# A minibinder against a RovC-like DNA-binding domain

The binder covers a mostly helical surface where leucines and a tyrosine lie beside charged, largely acidic side chains. This surface belongs to a T6SS transcription factor RovC-like DNA-binding domain-containing protein from Sphingomonadaceae.

Target sequence: MMSGKHFEDRAPDPPQLTVYDEEHLADYLRLLDADDDGTDWRDIAVRIFGIDPAAEPERAQEMHASHLARARWMTEVGYAWLLGPLATKQR

Starting design, a three-helix minibinder of 69 residues: MLREIFEIVLEIAKQFPGGSKSEIKRMAKSEVFNYLKEYLKDEFSEEELDRSLDKFVDNVVNGVLKDLQ

In silico complex, binder last:
């Protein structure tokens, strides 16, 4: 299974989509939905990452901010990266 | 899996170049939902997946349509 909810302290953010992105797609979907809904980042950190923002505020803040930024990037830029050359010719 | 999602959205947008944005988003969400529900069944109920896809699909479709225009 997904053995352990393995989150990096910072979401990997290379210019291409990664295996990490695919393994955490559900988490990214939840992040975007919660952010759109106006949910407090502390509640998001507990619910999605399972980290206590009172005990580890700097880690929780970094995990939330970096993963949310990655999720937004995927929807806004990541698609364009995939489709630029492919949109004009298959393969 | 993520490449497939973006390809689904691109194909739908190409079929309706003059279509309404909301119609394209609805179709894209439906196809992406059907593709993902088996992959994510252990992480989402179908109802949670349906709700959680709204913002994601919105953003992806907006980006695809912007690039096609």
């Amino acid at each position: 299974m997904m053995s352990g909810k393995h989150f990096e302290d910072r979401a990997p953010d290379p210019p291409q989509l990664t295996v990490y992105d695919e393994e955490h797609l559900a988490d990214y979907l939840r992040l975007l939905d919660a952010d759109d809904d106006g949910t407090d980042w502390r509640d998001i950190a507990v619910r999605i990452f399972g980290i206590d923002p009172a005990a580890e505020p700097e880690r929780a803040q970094e995990m939330h901010a970096s993963h949310l930024a990655r999720a937004r990037w995927m929807t806004e830029v990541g698609y364009a990266w995939l489709l630029g050359p492919l949109a004009t010719k298959q393969r | 899996m993520l490449r497939e999602i973006f390809e689904i959205v691109l194909e739908i947008a190409k079929q309706f170049p003059g279509g309404s944005k909301s119609e394209i988003k609805r179709m894209a969400k439906s196809e992406v939902f059907n593709y993902l529900k088996e992959y994510l069944k252990d992480e989402f109920s179908e109802e949670e997946l349906d709700r959680s896809l709204d913002k994601f699909v919105d953003n992806v479709v907006n980006g695809v349509l912007k690039d096609l225009q």

None of these binders has been made or assayed; structures and outcomes alike are computed. Each variant is built on the running best and compared with it. Residues belong to the binder unless marked as the target's.

## The hydrophobic center and its flanks

The binder is changed by Phe56Leu, in helix 3, and what follows is a predicted impairment of binding. Phenylalanine rests against target Leu29, Leu32 and Thr75, whereas leucine misses Leu32, suggesting that it fills this site less well. The starting design remains the running best.

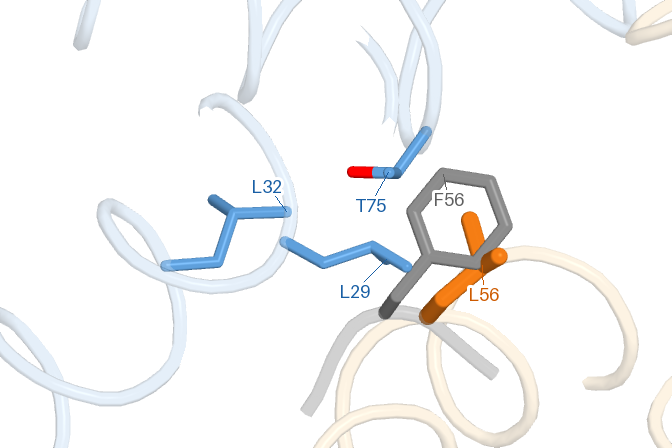
Phe56Leu beside target Leu29, Leu32 and Thr75, with the old side chain gray, the new one orange and target residues blue. Here and below, any dashes link polar atoms that lie close in one sampled model; a bond that most other predictions lack is treated as absent in the text.

The Phe6Tyr/Phe44Tyr variant's predicted affinity decreases. Tyr6 in helix 1 and Tyr44 in the loop before helix 3 hydrogen-bond to the target backbone at Met74 and Ala26, respectively. However, nonpolar contact with target Leu29 and Leu32 diminishes. The new bonds may not repay the cost of taking hydroxyls out of water, and neither mutation is kept.

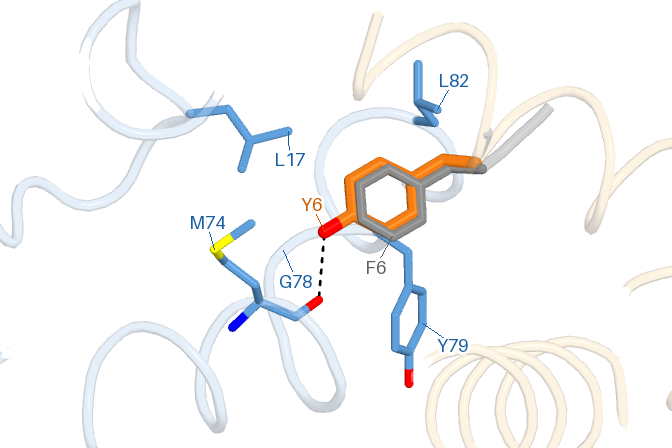
Phe6Tyr among target Leu17, Met74, Gly78, Tyr79 and Leu82.

Phe44Met/Val64Ile is classed by prediction as affinity-enhancing. Met44 stays against target Ala26 and Arg30 but gives up Leu29. In helix 3, the larger Ile64 reaches target Leu83 as well as Tyr79, and the Gly63 backbone gains a hydrogen bond to that tyrosine. A closer fit there could explain the gain, though neither mutation is tested alone. Both enter the running best.

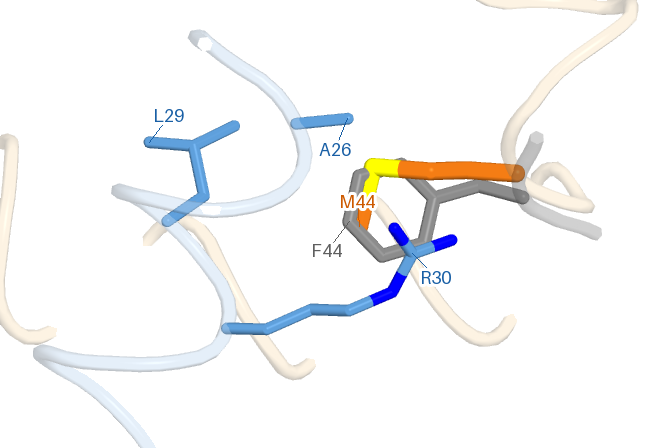
Phe44Met beside target Ala26, Leu29 and Arg30.

As modelled, Ile5Thr/Leu36Ile/Leu53Ala leaves the binder far worse at binding. Ile5 grazes target Leu25, Leu36 in helix 2 rests on it, and Leu53 in helix 3 meets target Leu29. None of the replacements holds a steady contact, so smaller or differently branched side chains probably cover these leucines poorly. The set is dropped.

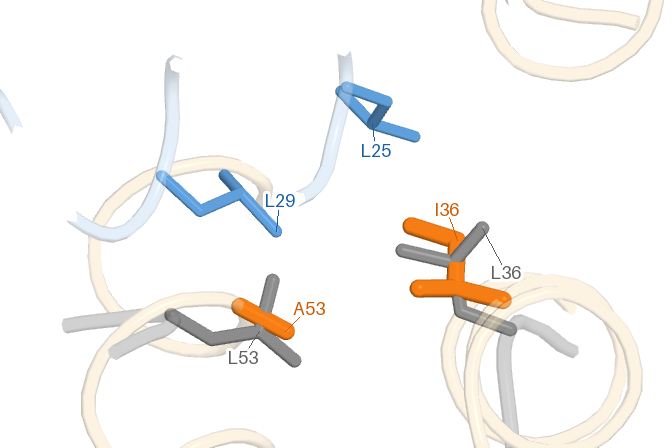
Leu53Ala and Leu36Ile with target Leu25 and Leu29.

## The face of helix 3

With Phe56Leu/Asn59Ile, what follows is a large predicted impairment. Leu56 again falls short of target Leu32. Ile59 touches target Thr75 and Glu76 but cannot reproduce asparagine's hydrogen bond to the threonine, and Gly63 loses its bond to target Tyr79. Each mutation's share is unclear, and neither is retained.

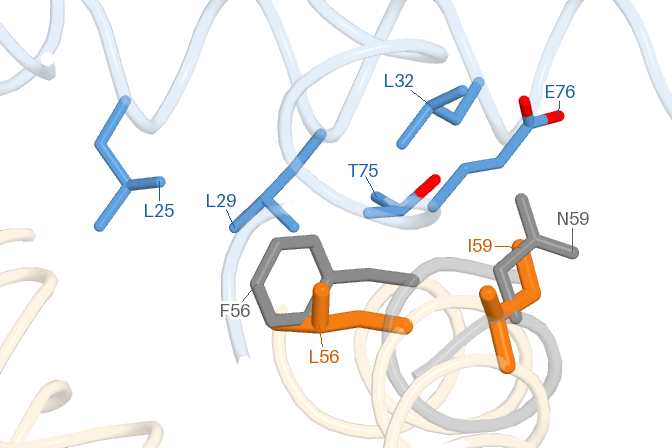
Phe56Leu/Asn59Ile near target Leu29, Leu32, Thr75 and Glu76.

The computed affinity of Glu48Val/Arg51Pro/Phe56Trp falls sharply. No reliable bound arrangement emerges, so there are no new contacts to interpret. Valine cannot keep Glu48's salt bridge to target Arg30, proline may disturb helix 3, and tryptophan may crowd the center. The running best stands.

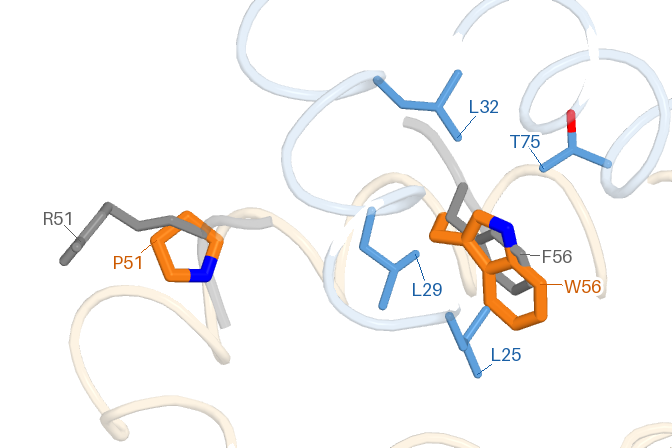
Phe56Trp and Arg51Pro with target Leu25, Leu29, Leu32 and Thr75.

For Gly63Ser, the predicted classification is affinity-enhancing. Serine preserves the backbone hydrogen bond to target Tyr79, settles against that residue and adds a hydrogen bond to the backbone of target Thr75. Farther along, Arg51 gains a salt bridge to target Asp33. A small hydroxyl-bearing side chain seems to suit the space glycine leaves empty, and Ser63 is carried forward.

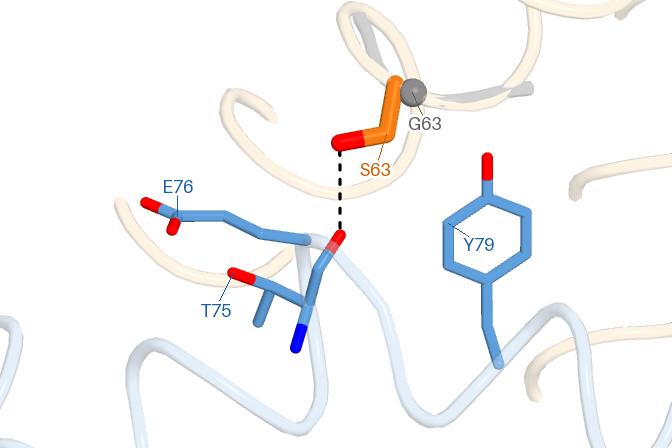
Gly63Ser beside target Thr75, Glu76 and Tyr79.

In the model, Phe16Asn/Arg51Lys/Val60Leu makes the binder better at binding. Lys51 pairs with target Asp37 as well as Asp33, and Leu60 extends from target Thr75 to Tyr79, although Asn59 loses its hydrogen bond. Loop position 16 has no lasting target contact before or after. Charge pairing and fuller packing are both plausible causes, and all three mutations join the running best.

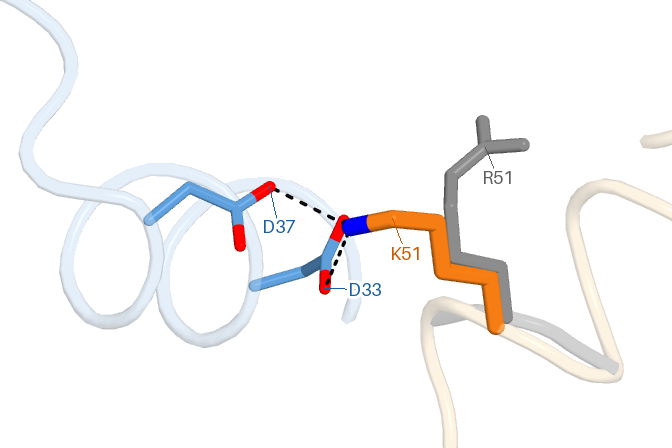
Arg51Lys with target Asp33 and Asp37.

Changing the binder by Phe56Trp/Asn59Thr impairs predicted binding. Trp56 gains target Met74 and a hydrogen bond to target Thr75, which Thr59 still touches. Yet positions 55 and 56 lose target Leu32, and Ser52 and Leu53 leave target Leu29. The larger ring may disrupt its neighbors' fit, and the pair is discarded.

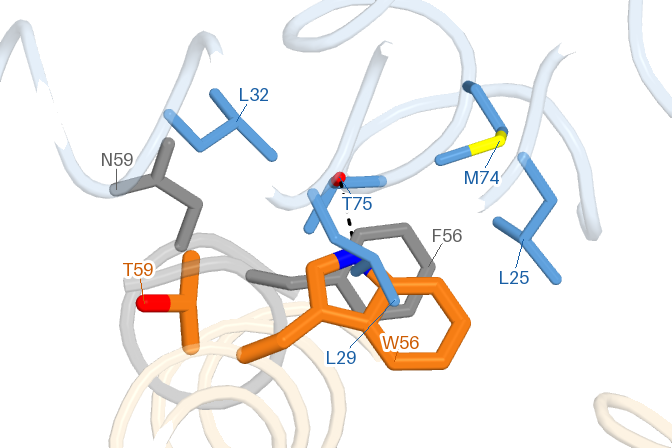
Phe56Trp/Asn59Thr among target Leu29, Leu32, Met74 and Thr75.

## The charged edge and the leucine patches

The Leu36Val/Lys55Tyr/Leu68Gln variant's expected affinity drops steeply. The shorter Val36 no longer reaches target Leu25. Tyr55 stays against target Leu32 and Asp36 but lacks the charge for lysine's salt bridge to the aspartate. Either loss could matter, while position 68 has no steady contact in either form. None is kept.

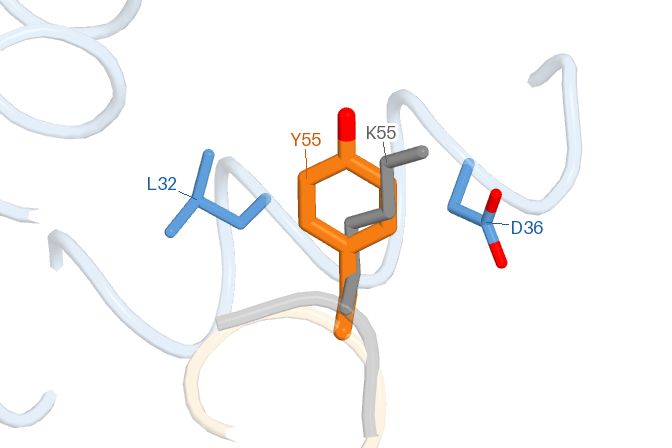
Lys55Tyr beside target Leu32 and Asp36.

Phe6Ile/Leu60Met/Leu68Lys is predicted to be strongly affinity-reducing. Phe6 spans target Leu17, Tyr79, Leu82 and Leu83, of which isoleucine retains only the tyrosine. Met60 loses target Thr75, and Lys68 stays off the interface. Leu2, Arg3 and Leu10 also shed contacts, suggesting that helix 1 sits less snugly. The running best is unchanged.

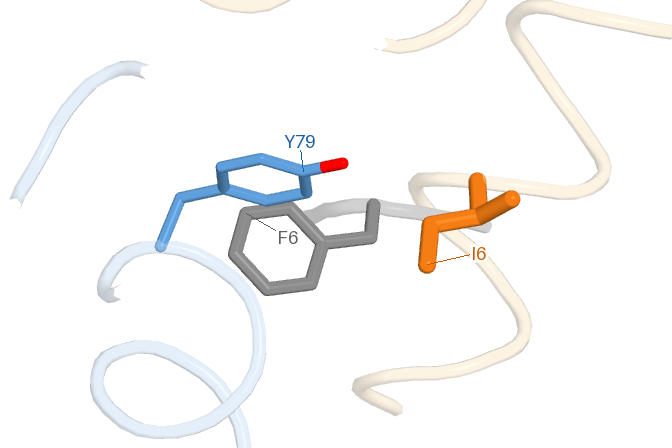
Phe6Ile with target Tyr79, the old binder superimposed on the new pose.

## The margins of helix 3

In the model, Asn59Leu leaves binding about the same. Both side chains lie against target Thr75, and asparagine's hydrogen bond is already absent from the running best, which may explain why a nonpolar replacement is tolerated. Asn59 stays.

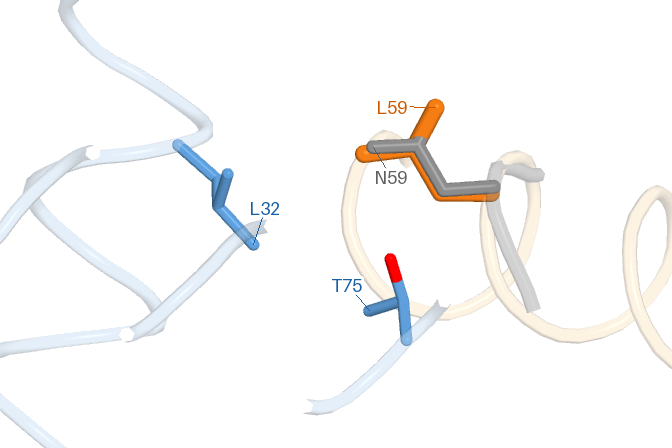
Asn59Leu near target Leu32 and Thr75.

The binder is changed by Asp54Asn, with no net effect predicted. Neither residue engages the target steadily, so this charge probably matters little to the interface. Asp54 is retained.

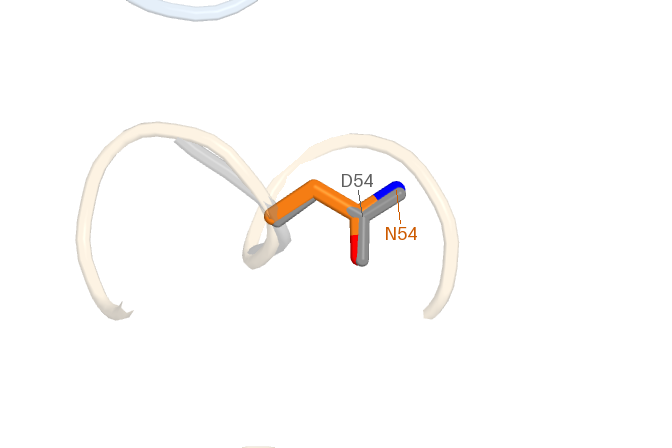
Asp54Asn, with no target residue near enough to be drawn.

## Helices 1 and 2 and the central patch

The Arg3Ile/Phe6Ile/Glu43Asp variant's predicted affinity decreases. Ile3 touches target Leu82 but lacks arginine's hydrogen bond to its backbone. Ile6 loses target Leu17 and Leu82, and the shorter Asp43 in helix 2 forfeits a salt bridge to target Lys5. Reduced coverage at position 6 is again a plausible cause, though it is not isolated. The set is dropped.

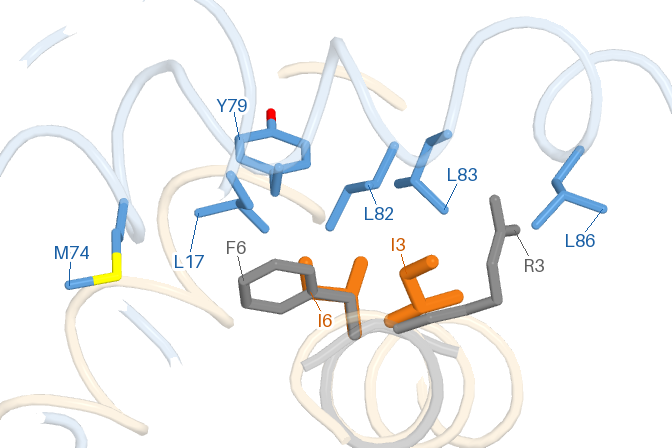
Phe6Ile and Arg3Ile among target Leu17, Tyr79, Leu82 and Leu83.

Glu43Phe is computed to be affinity-neutral. Phenylalanine leans on target Lys5 in place of the salt bridge and loses target Ala26, while the backbone hydrogen bond to target Arg30 persists. Removing a negative charge near target Asp27 may offset those losses. Glu43 stays.

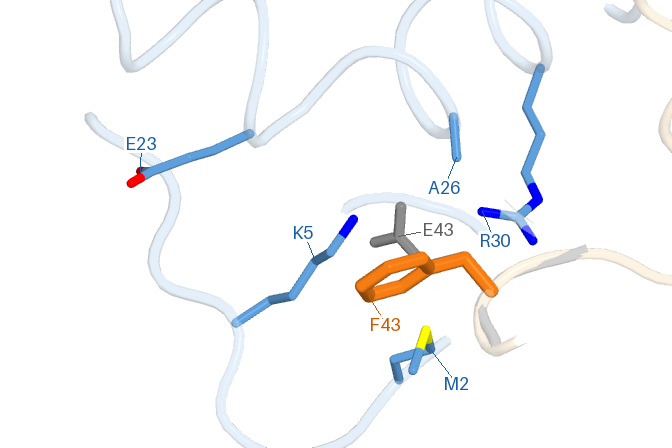
Glu43Phe near target Lys5, Ala26 and Arg30.

As modelled, Phe56His leaves the binder far worse at binding. The variant cannot be placed on the target with confidence, so contacts offer no direct explanation. A smaller, polar ring is presumably a poor match for target Leu29 and Leu32. Phe56 is retained.

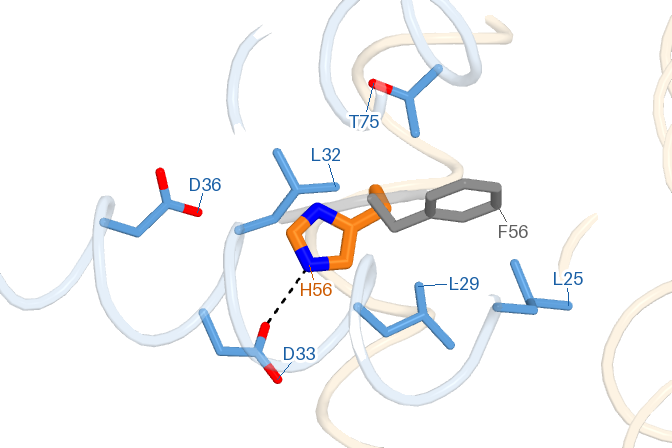
Phe56His with target Leu25, Leu29, Leu32 and Thr75.

Changing the binder by Leu2Val, early in helix 1, has no net effect on predicted binding. Valine keeps target Glu22 and Leu25 and exchanges target Asp21 for Leu17 and Met74, apparently an even trade. The running best keeps Leu2.

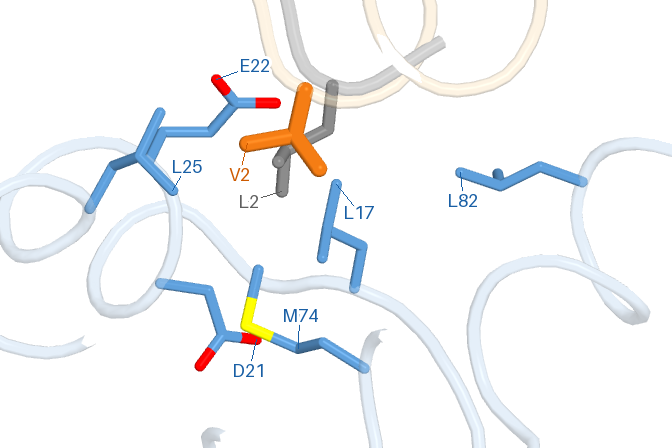
Leu2Val among target Leu17, Asp21, Glu22, Leu25 and Met74.

## The whole interface

The best design overall carries Phe16Asn/Phe44Met/Arg51Lys/Val60Leu/Gly63Ser/Val64Ile. It is predicted to bind far better than the starting design, through a confidently modelled interface.

Final sequence: MLREIFEIVLEIAKQNPGGSKSEIKRMAKSEVFNYLKEYLKDEMSEEELDKSLDKFVDNLVNSILKDLQ

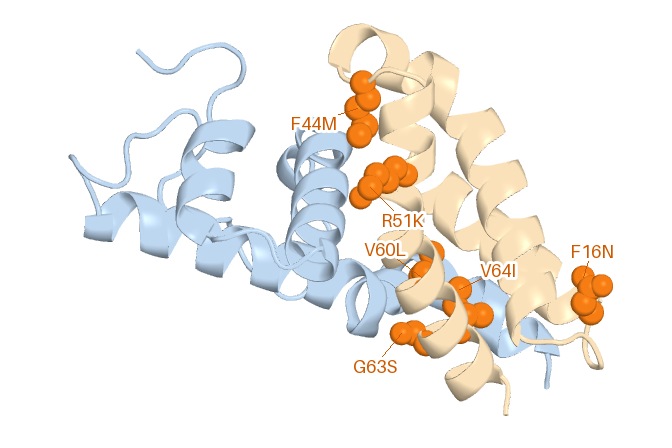
The final complex, with the target pale blue, the binder pale orange and side chains that differ from the start as orange spheres.

The predictions favor a closely fitted hydrophobic center. The clearest preference is for phenylalanine at position 56, against target Leu29, Leu32 and Thr75: leucine and histidine each fare worse alone, as does tryptophan in combinations. Grouped mutations also support Phe6 across target Leu17, Tyr79, Leu82 and Leu83, and leucines at 36 and 53 over target Leu25 and Leu29.

Around target Tyr79, the predictions favor a small hydrogen-bonding serine at 63 and, less directly, leucine at 60 and isoleucine at 64. Methionine is accommodated at 44. The acidic edge of target Asp33, Asp36 and Asp37 appears best served by lysines at 51 and 55. Positions 2, 43, 54 and 59 each tolerate a substitution without gain. The predictions argue against shortening the hydrophobic anchors, putting proline into helix 3, or trading nonpolar packing for extra hydrogen bonds.